# Substitutions in a minibinder against L-dopachrome isomerase

The target is L-dopachrome isomerase from Lentisphaerota.

Target sequence: MPLVKVETSVSCDAALKEKIIKALSRICAEETGKPERYVAVVFENDAMISFGGELCSGAWVEVRGIGGLDGKVNQKISHAVCTLLNKELGIATSNIYINFTNVAASDWGCNGTTFG

Starting binder: HLTRAQIIRNAKAEIAQIKKDAEAEFAAIRKNYGRRIKKAKRDGDKKMVRKLTLNFKMMMEQAISVKPTKIRFTKIDAAELIAQ

Predicted structure:
Amino acid sequence: MPLVKVETSVSCDAALKEKIIKALSRICAEETGKPERYVAVVFENDAMISFGGELCSGAWVEVRGIGGLDGKVNQKISHAVCTLLNKELGIATSNIYINFTNVAASDWGCNGTTFG
Amino acid sequence: HLTRAQIIRNAKAEIAQIKKDAEAEFAAIRKNYGRRIKKAKRDGDKKMVRKLTLNFKMMMEQAISVKPTKIRFTKIDAAELIAQ
């Protein structure tokens, strides 16, 4: 069960958001090796973002999974996500921040229960 | 810098380790969910049996799918080093 959540300062219409969501889902499945049907993606636009005390055109990304997020995988996801967001949103990759978090199955809720 | 023979040797060792780690993960998932499913069946807790069976299936599908992907990445990385 992986999740990719993106918050960006860039304004996006529905078509652009859908394009990016689909690409993020494929990136997550390919780089983790997890079945895409378990991948969730959330995309939010028009966020106010600062870096070093300065407002910027940027993105904040959270990647979570029930295991499978190690240094090699995380490097590949970071490269692919930054490349995608730079290409589609025009934001500098130095203004894209990504957190990676492995989550215990008992800490991942779905359908009124957990995967624990 | 690594020779071509060293790159290939290192890739083979990494693949062997990936396979070993995958088998350990499969065994751990089977042990954890297997014991708990048996207990839930003895207790007559049908809701818990259903939950644990679905969770076991998801955990195994994920682990099984990850193994060949890690092996493929190792092969790609080795091929890129050889091509340099």

Every structure and binding effect described here is computed, and none has been measured.

## Along the binder's helices

Q: What happens when the binder gives up two negative charges, through E14S in helix 1 and E61Q in helix 2?

A: Predicted binding is reduced, so the starting binder remains the parent, the best design so far and the basis for the next. Binder E14 forms a salt bridge with target K72, while E61 pairs with target R37 and hydrogen-bonds to Y38. Neutral side chains cannot keep those salt bridges, which may be why this design has no reliable bound structure.

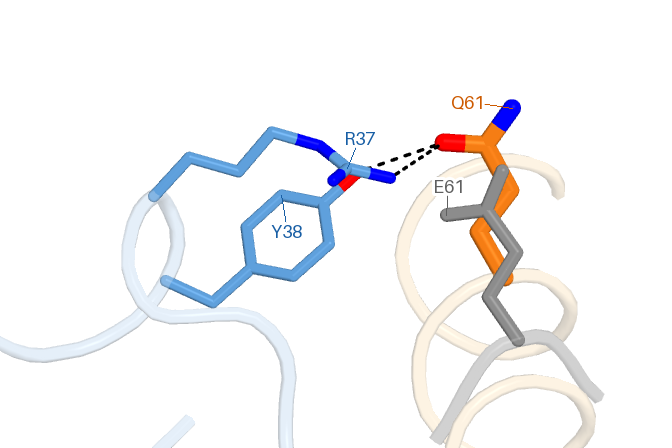
E61Q beside target R37 and Y38, with the old side chain gray, the new one orange and target residues blue. Throughout, dashed lines are the polar contacts of just the one model drawn; a bond that most other predictions lack is treated as absent in the text.

Q: How does the binder fare with N55T and Q62Y, both in helix 2?

A: It scores below the parent and cannot be placed with confidence. Binder N55 hydrogen-bonds to the target backbone at T114, F115 and G116, and Q62 does so at M1 and I66. A branched threonine or a bulky tyrosine may fit these backbone sites poorly.

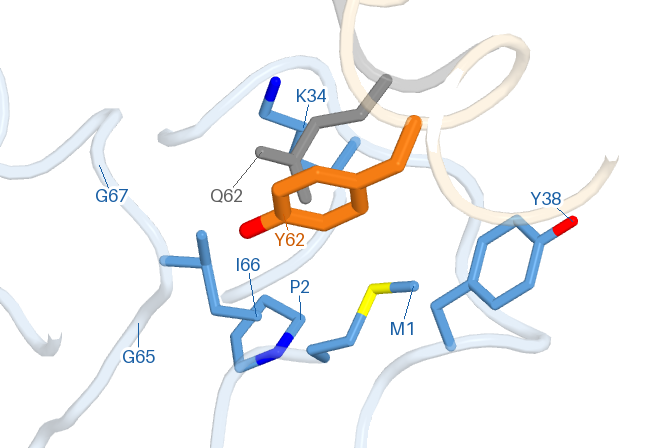
Q62Y near target M1, K34, Y38 and I66.

Q: What about adding aromatic rings to helix 2 with M59F and K70Y?

A: Predicted affinity is lower, and the binding mode is uncertain. In the parent, binder M59 rests against target I66, and binder K70 pairs with target D70. Either a rigid ring replacing flexible methionine or the missing charge could be responsible.

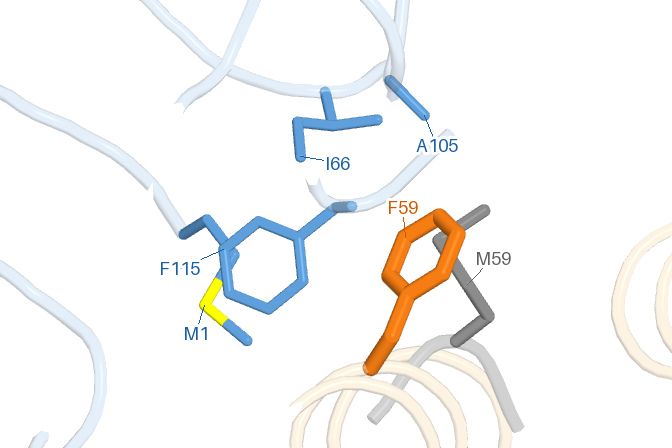
M59F among target M1, I66, A105 and F115.

Q: What does V66Y, in helix 2, do alone?

A: It is expected to hurt. The binder's valine only grazes target T32, G33 and K34, yet tyrosine yields no dependable complex. Light contact need not mean there is room for a large ring.

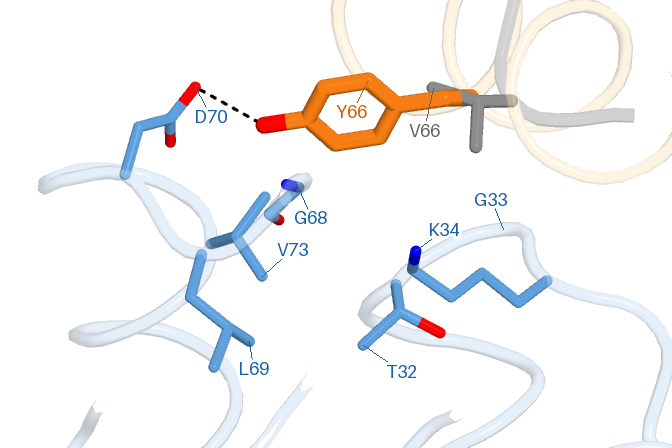
V66Y near target T32, G33 and K34.

Q: Suppose T74D places an acid farther along helix 2. What follows?

A: The design scores below the parent. Binder T74 lies at the edge of contact with target K72, so an acid might seem suitable, but no convincing arrangement emerges. The contacts do not explain this result.

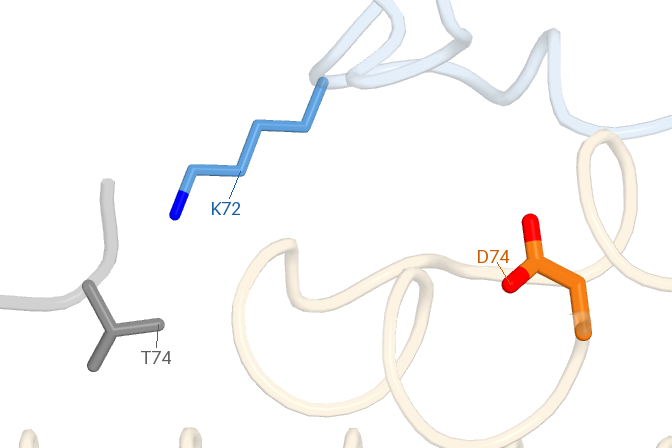
T74D overlaid on the parent's pose, beside target K72.

Q: What is the effect of L52P in helix 2?

A: Predicted binding is reduced, with no settled position on the target. Binder L52 only brushes target G116, so the cause may lie within the binder: proline lacks the backbone hydrogen that helical hydrogen bonding needs.

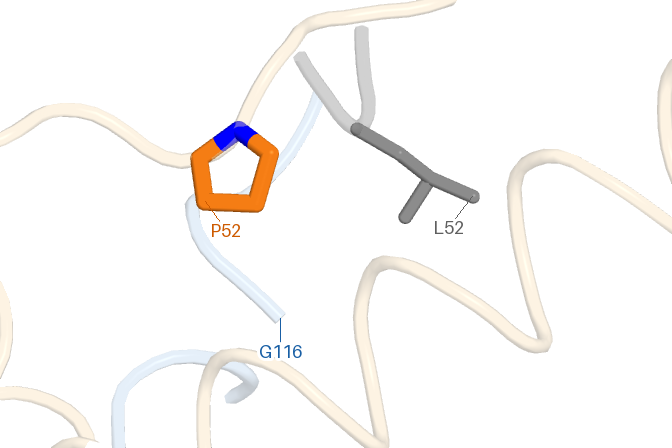
L52P overlaid on the parent's pose, near target G116.

Q: How does M58I, an exchange of hydrophobic residues in helix 2, compare?

A: Predicted binding is about unchanged, and the parent stays. Binder M58 touches target M1, Y38 and F115, whereas the shorter isoleucine keeps only Y38. Binder Q62 also comes to lie against Y38, perhaps offsetting the loss.

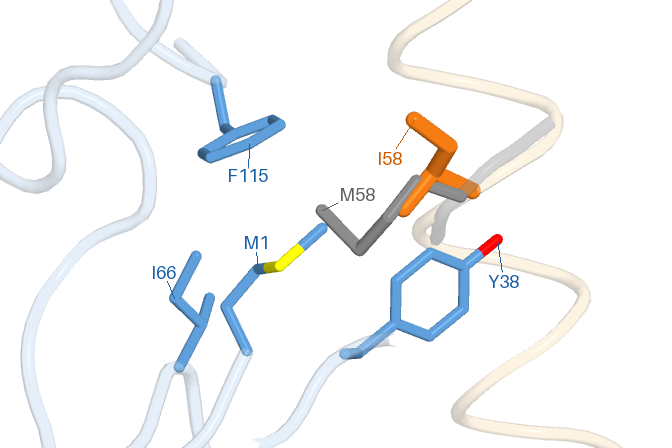
M58I among target M1, Y38, I66 and F115.

Q: What comes of combining R36N in helix 1 with S65V in helix 2?

A: The pair lowers predicted affinity and leaves the placement unresolved. Binder R36 hydrogen-bonds to the backbone of target G116, while S65 bonds to that of target G33 and rests on P35. Asparagine may lack the reach, and valine has no hydroxyl.

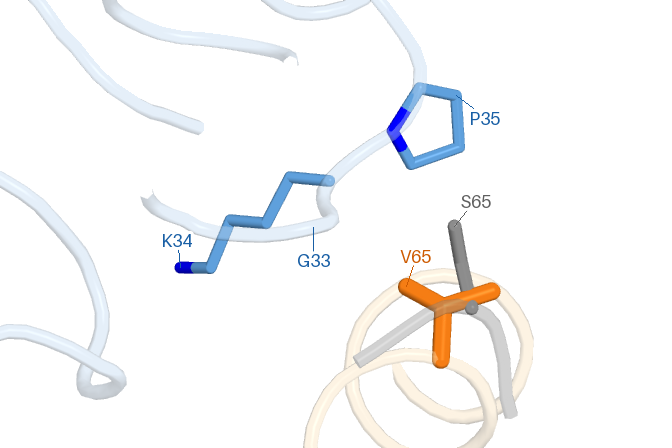
S65V beside target G33, K34 and P35.

Q: And if neighbors in helix 2 change together, as S65Y and V66D?

A: This design scores below the parent, without a trustworthy bound model. Tyrosine is probably too long to reproduce the serine's bond to target G33, and aspartate may sit poorly by the backbone of target T32 to K34. Their effects cannot be separated.

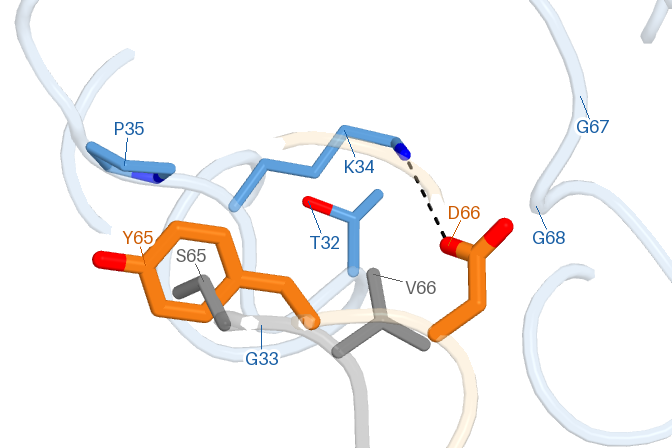
S65Y and V66D along target T32, G33, K34 and P35.

## The target's two termini

Q: What do Y33D in helix 1 and K51Q in helix 2 do together?

A: Predicted binding is improved, and this design becomes the parent. Binder Y33 hydrogen-bonds to the backbone of target F115, which D33 hardly reaches. Binder Q51 trades the lysine's bond to target T113 for a bond and packing with N111.

Nearby, binder R36 gains a bond to the backbone of target T114 and packs against G116, and binder M48 meets target T113. Binder N55 loses its bonds to target F115 and G116. The benefit may come from this rearrangement around the target's C-terminal tail, and neither substitution can claim it alone.

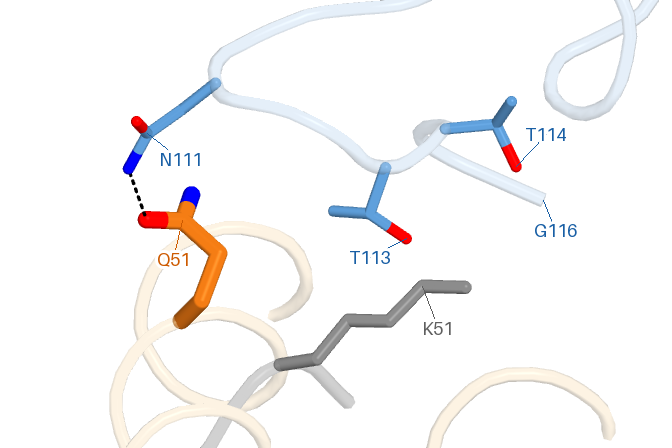
K51Q near target N111, T113, T114 and G116.

Q: What if Q62E turns an amide in helix 2 into an acid?

A: Predicted affinity is higher, so E62 is carried forward. It keeps the bond to the backbone of target M1 and adds a salt bridge with target K34. Adding a complementary charge with little change in shape probably outweighs the packing lost against target Y38 and between binder M48 and target T113.

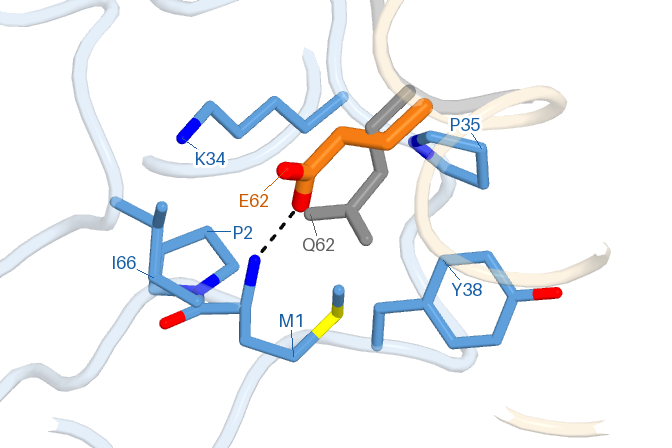
Q62E among target M1, K34, P35 and Y38.

Q: How does the polar substitution L52Q in helix 2 turn out?

A: It scores far below the parent, and no reliable complex is found. Binder L52 has only marginal contact with target T113, too little to explain the drop. Since proline also fares poorly here, leucine may support the binder's own structure.

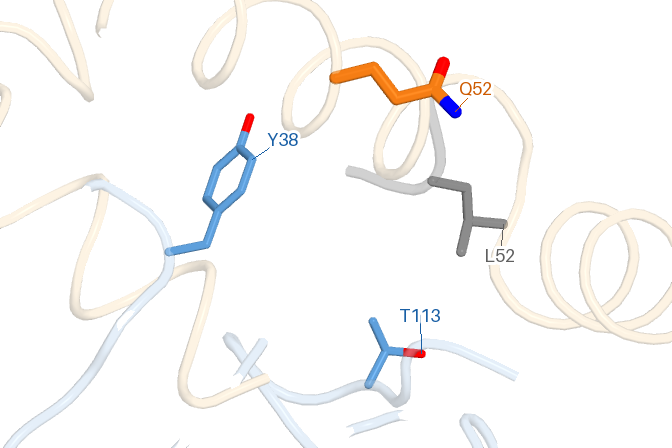
L52Q overlaid on the parent's pose, with target Y38 and T113.

## The target's E31 to Y38 stretch and its tail

Q: What does an extra methyl group in helix 2 do, through V66I?

A: Predicted binding is reduced. Both side chains lie against target K34, and binder R36 even gains a hydrogen bond to target T114. The contacts offer no clear cause, though valine may already fill the available space.

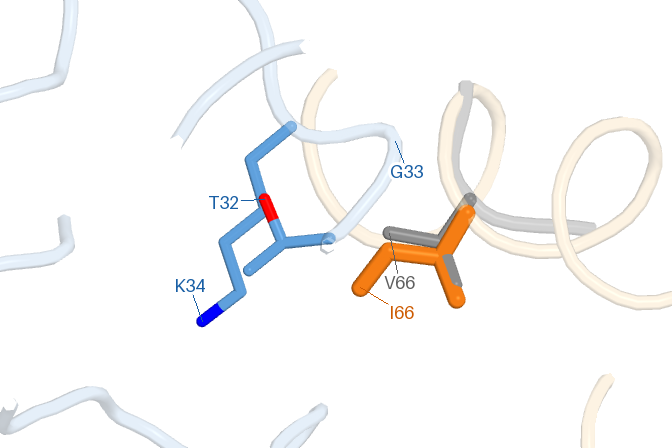
V66I beside target T32, G33 and K34.

Q: What happens when D33N removes a charge from helix 1?

A: Predicted affinity is much lower. Both residues only skim target F115, while binder R36 gains a bond to target T114 and binder N55 gains one to the backbone of target C110. These contacts leave the large loss unexplained.

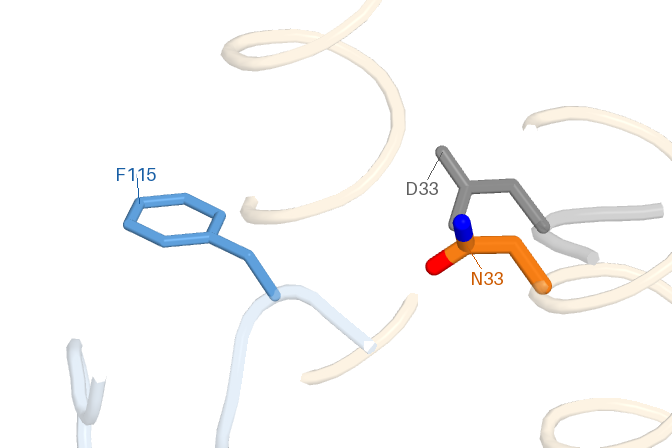
D33N beside target F115.

Q: How do E61D and T69H, both in helix 2, fare?

A: The design scores above the parent and replaces it. Binder D61 preserves the salt bridge with target R37 and the hydrogen bond and packing with Y38. Binder T69 only rests on target G33, whereas H69 also packs against target E31 and bonds to its backbone.

Binder F73 shifts from target E31 to K76, and binder M48 and E62 gain packing with target T113 and Y38, respectively. Histidine's reach is a plausible contributor, but no design isolates it.

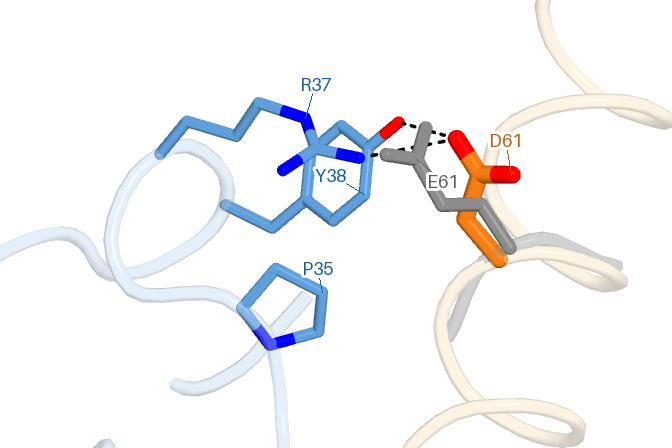
E61D beside target P35, R37 and Y38.

Q: What if D61V puts a hydrophobic side chain at that helix 2 position?

A: The substitution is expected to hurt badly, and the binder has no clear placement. Valine can neither pair with target R37 nor hydrogen-bond to Y38 through its side chain. Together with the design containing E61Q, this suggests that the site needs an acid.

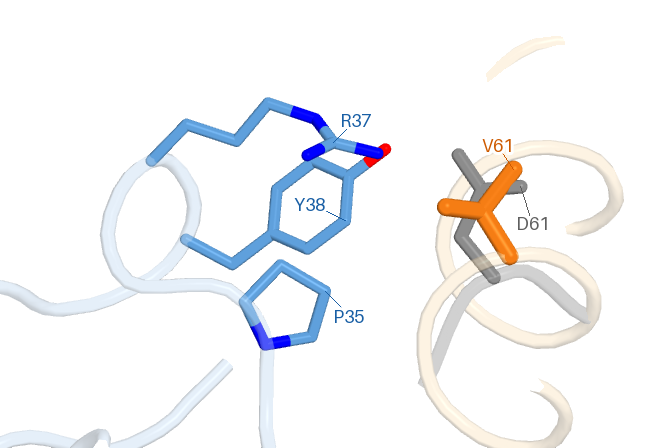
D61V overlaid on the parent's pose, by target P35, R37 and Y38.

Q: What results from E14D in helix 1 with E62R in helix 2?

A: Predicted binding is sharply reduced, with no credible docked structure. Arginine puts a positive charge where binder E62 pairs with target K34, so repulsion is likely. The shorter acid at binder position 14 may also struggle to reach target K72.

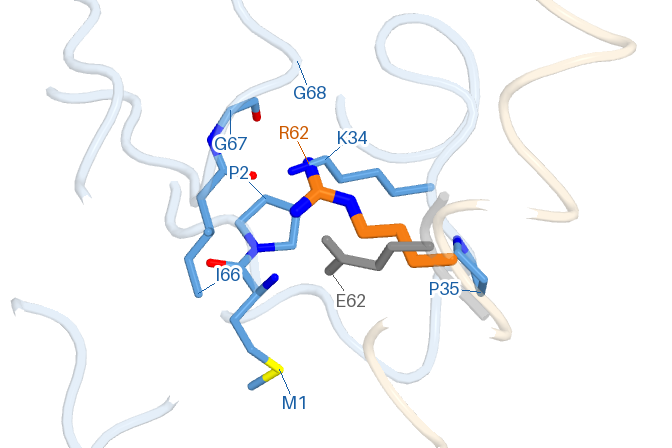
E62R overlaid on the parent's pose, near target M1, K34, P35 and I66.

Q: Where do N55L and P68A, both in helix 2, leave the binder?

A: It scores about level with the parent, which is retained. Leucine gives up the asparagine's bond to the backbone of target T114 but lies against C110, T113, T114 and F115, so packing may stand in for hydrogen bonding. Binder Q51 switches to the backbone of target N111, binder E62 meets target P35, and binder F73 leaves target K76. Neither residue at binder position 68 makes steady contact.

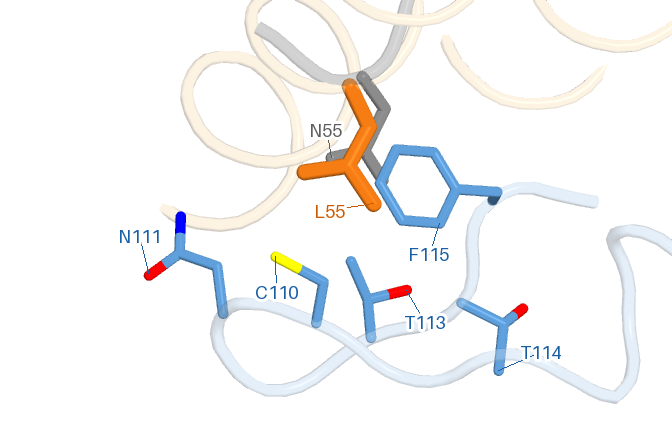
N55L among target C110, N111, T113, T114 and F115.

Q: What does D33F, an aromatic ring in helix 1, do?

A: Predicted affinity is higher, and the substitution is kept. Phenylalanine packs against target F115, which aspartate scarcely touches, and this contact between nonpolar rings probably helps. Binder N32 now touches target G116, binder L52 touches target T113, and binder R36 gains a bond to target T114. Binder Q51 loses a hydrogen bond to target N111, and binder E62 its packing with target Y38.

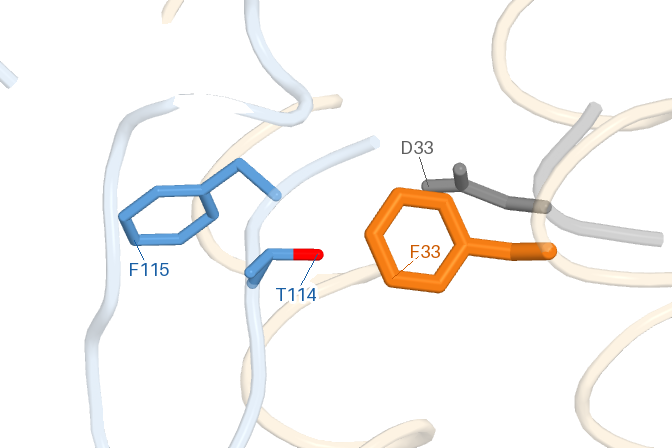
D33F beside target T114 and F115.

## The whole interface

The best design carries Y33F, K51Q, E61D, Q62E and T69H. It scores far above the starting binder, and its interface is predicted with confidence.

Final binder: HLTRAQIIRNAKAEIAQIKKDAEAEFAAIRKNFGRRIKKAKRDGDKKMVRQLTLNFKMMMDEAISVKPHKIRFTKIDAAELIAQ

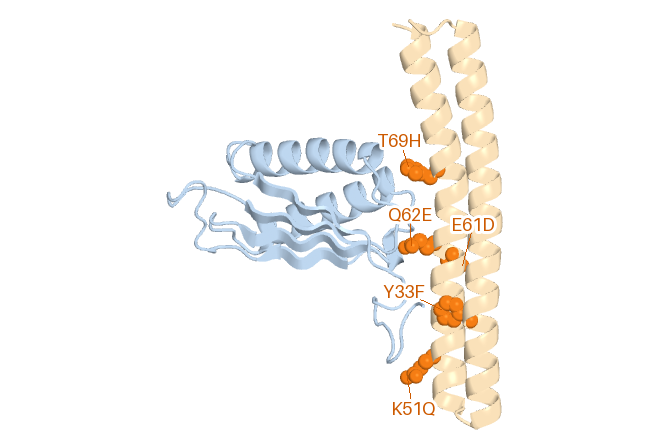
The final complex, with the target pale blue, the binder pale orange and side chains that differ from the start as orange spheres.

The predictions favor acids opposite the target's basic residues. The clearest cases are binder D61 against target R37 and Y38, and binder E62 against target K34 and the backbone of M1. Binder D77 also pairs with target K72, though it is never varied.

At the target's tail, they favor nonpolar packing bordered by hydrogen bonds. Binder F33, M58 and M59 gather around target F115, while binder R36, Q51 and N55 bond to the nearby backbone. Isoleucine is tolerated at 58, as is leucine at 55 alongside P68A. Position 33 follows no simple rule, since phenylalanine scores above aspartate and asparagine far below it.

Along target E31 to P35, the favored binder keeps small side chains, S65 and V66, and has H69 reaching the target backbone.

The predictions argue against losing the acid at binder position 61, enlarging V66, or replacing L52 with proline or glutamine. On the weaker evidence of paired substitutions, they also disfavor arginine or tyrosine at 62, and valine or tyrosine at 65.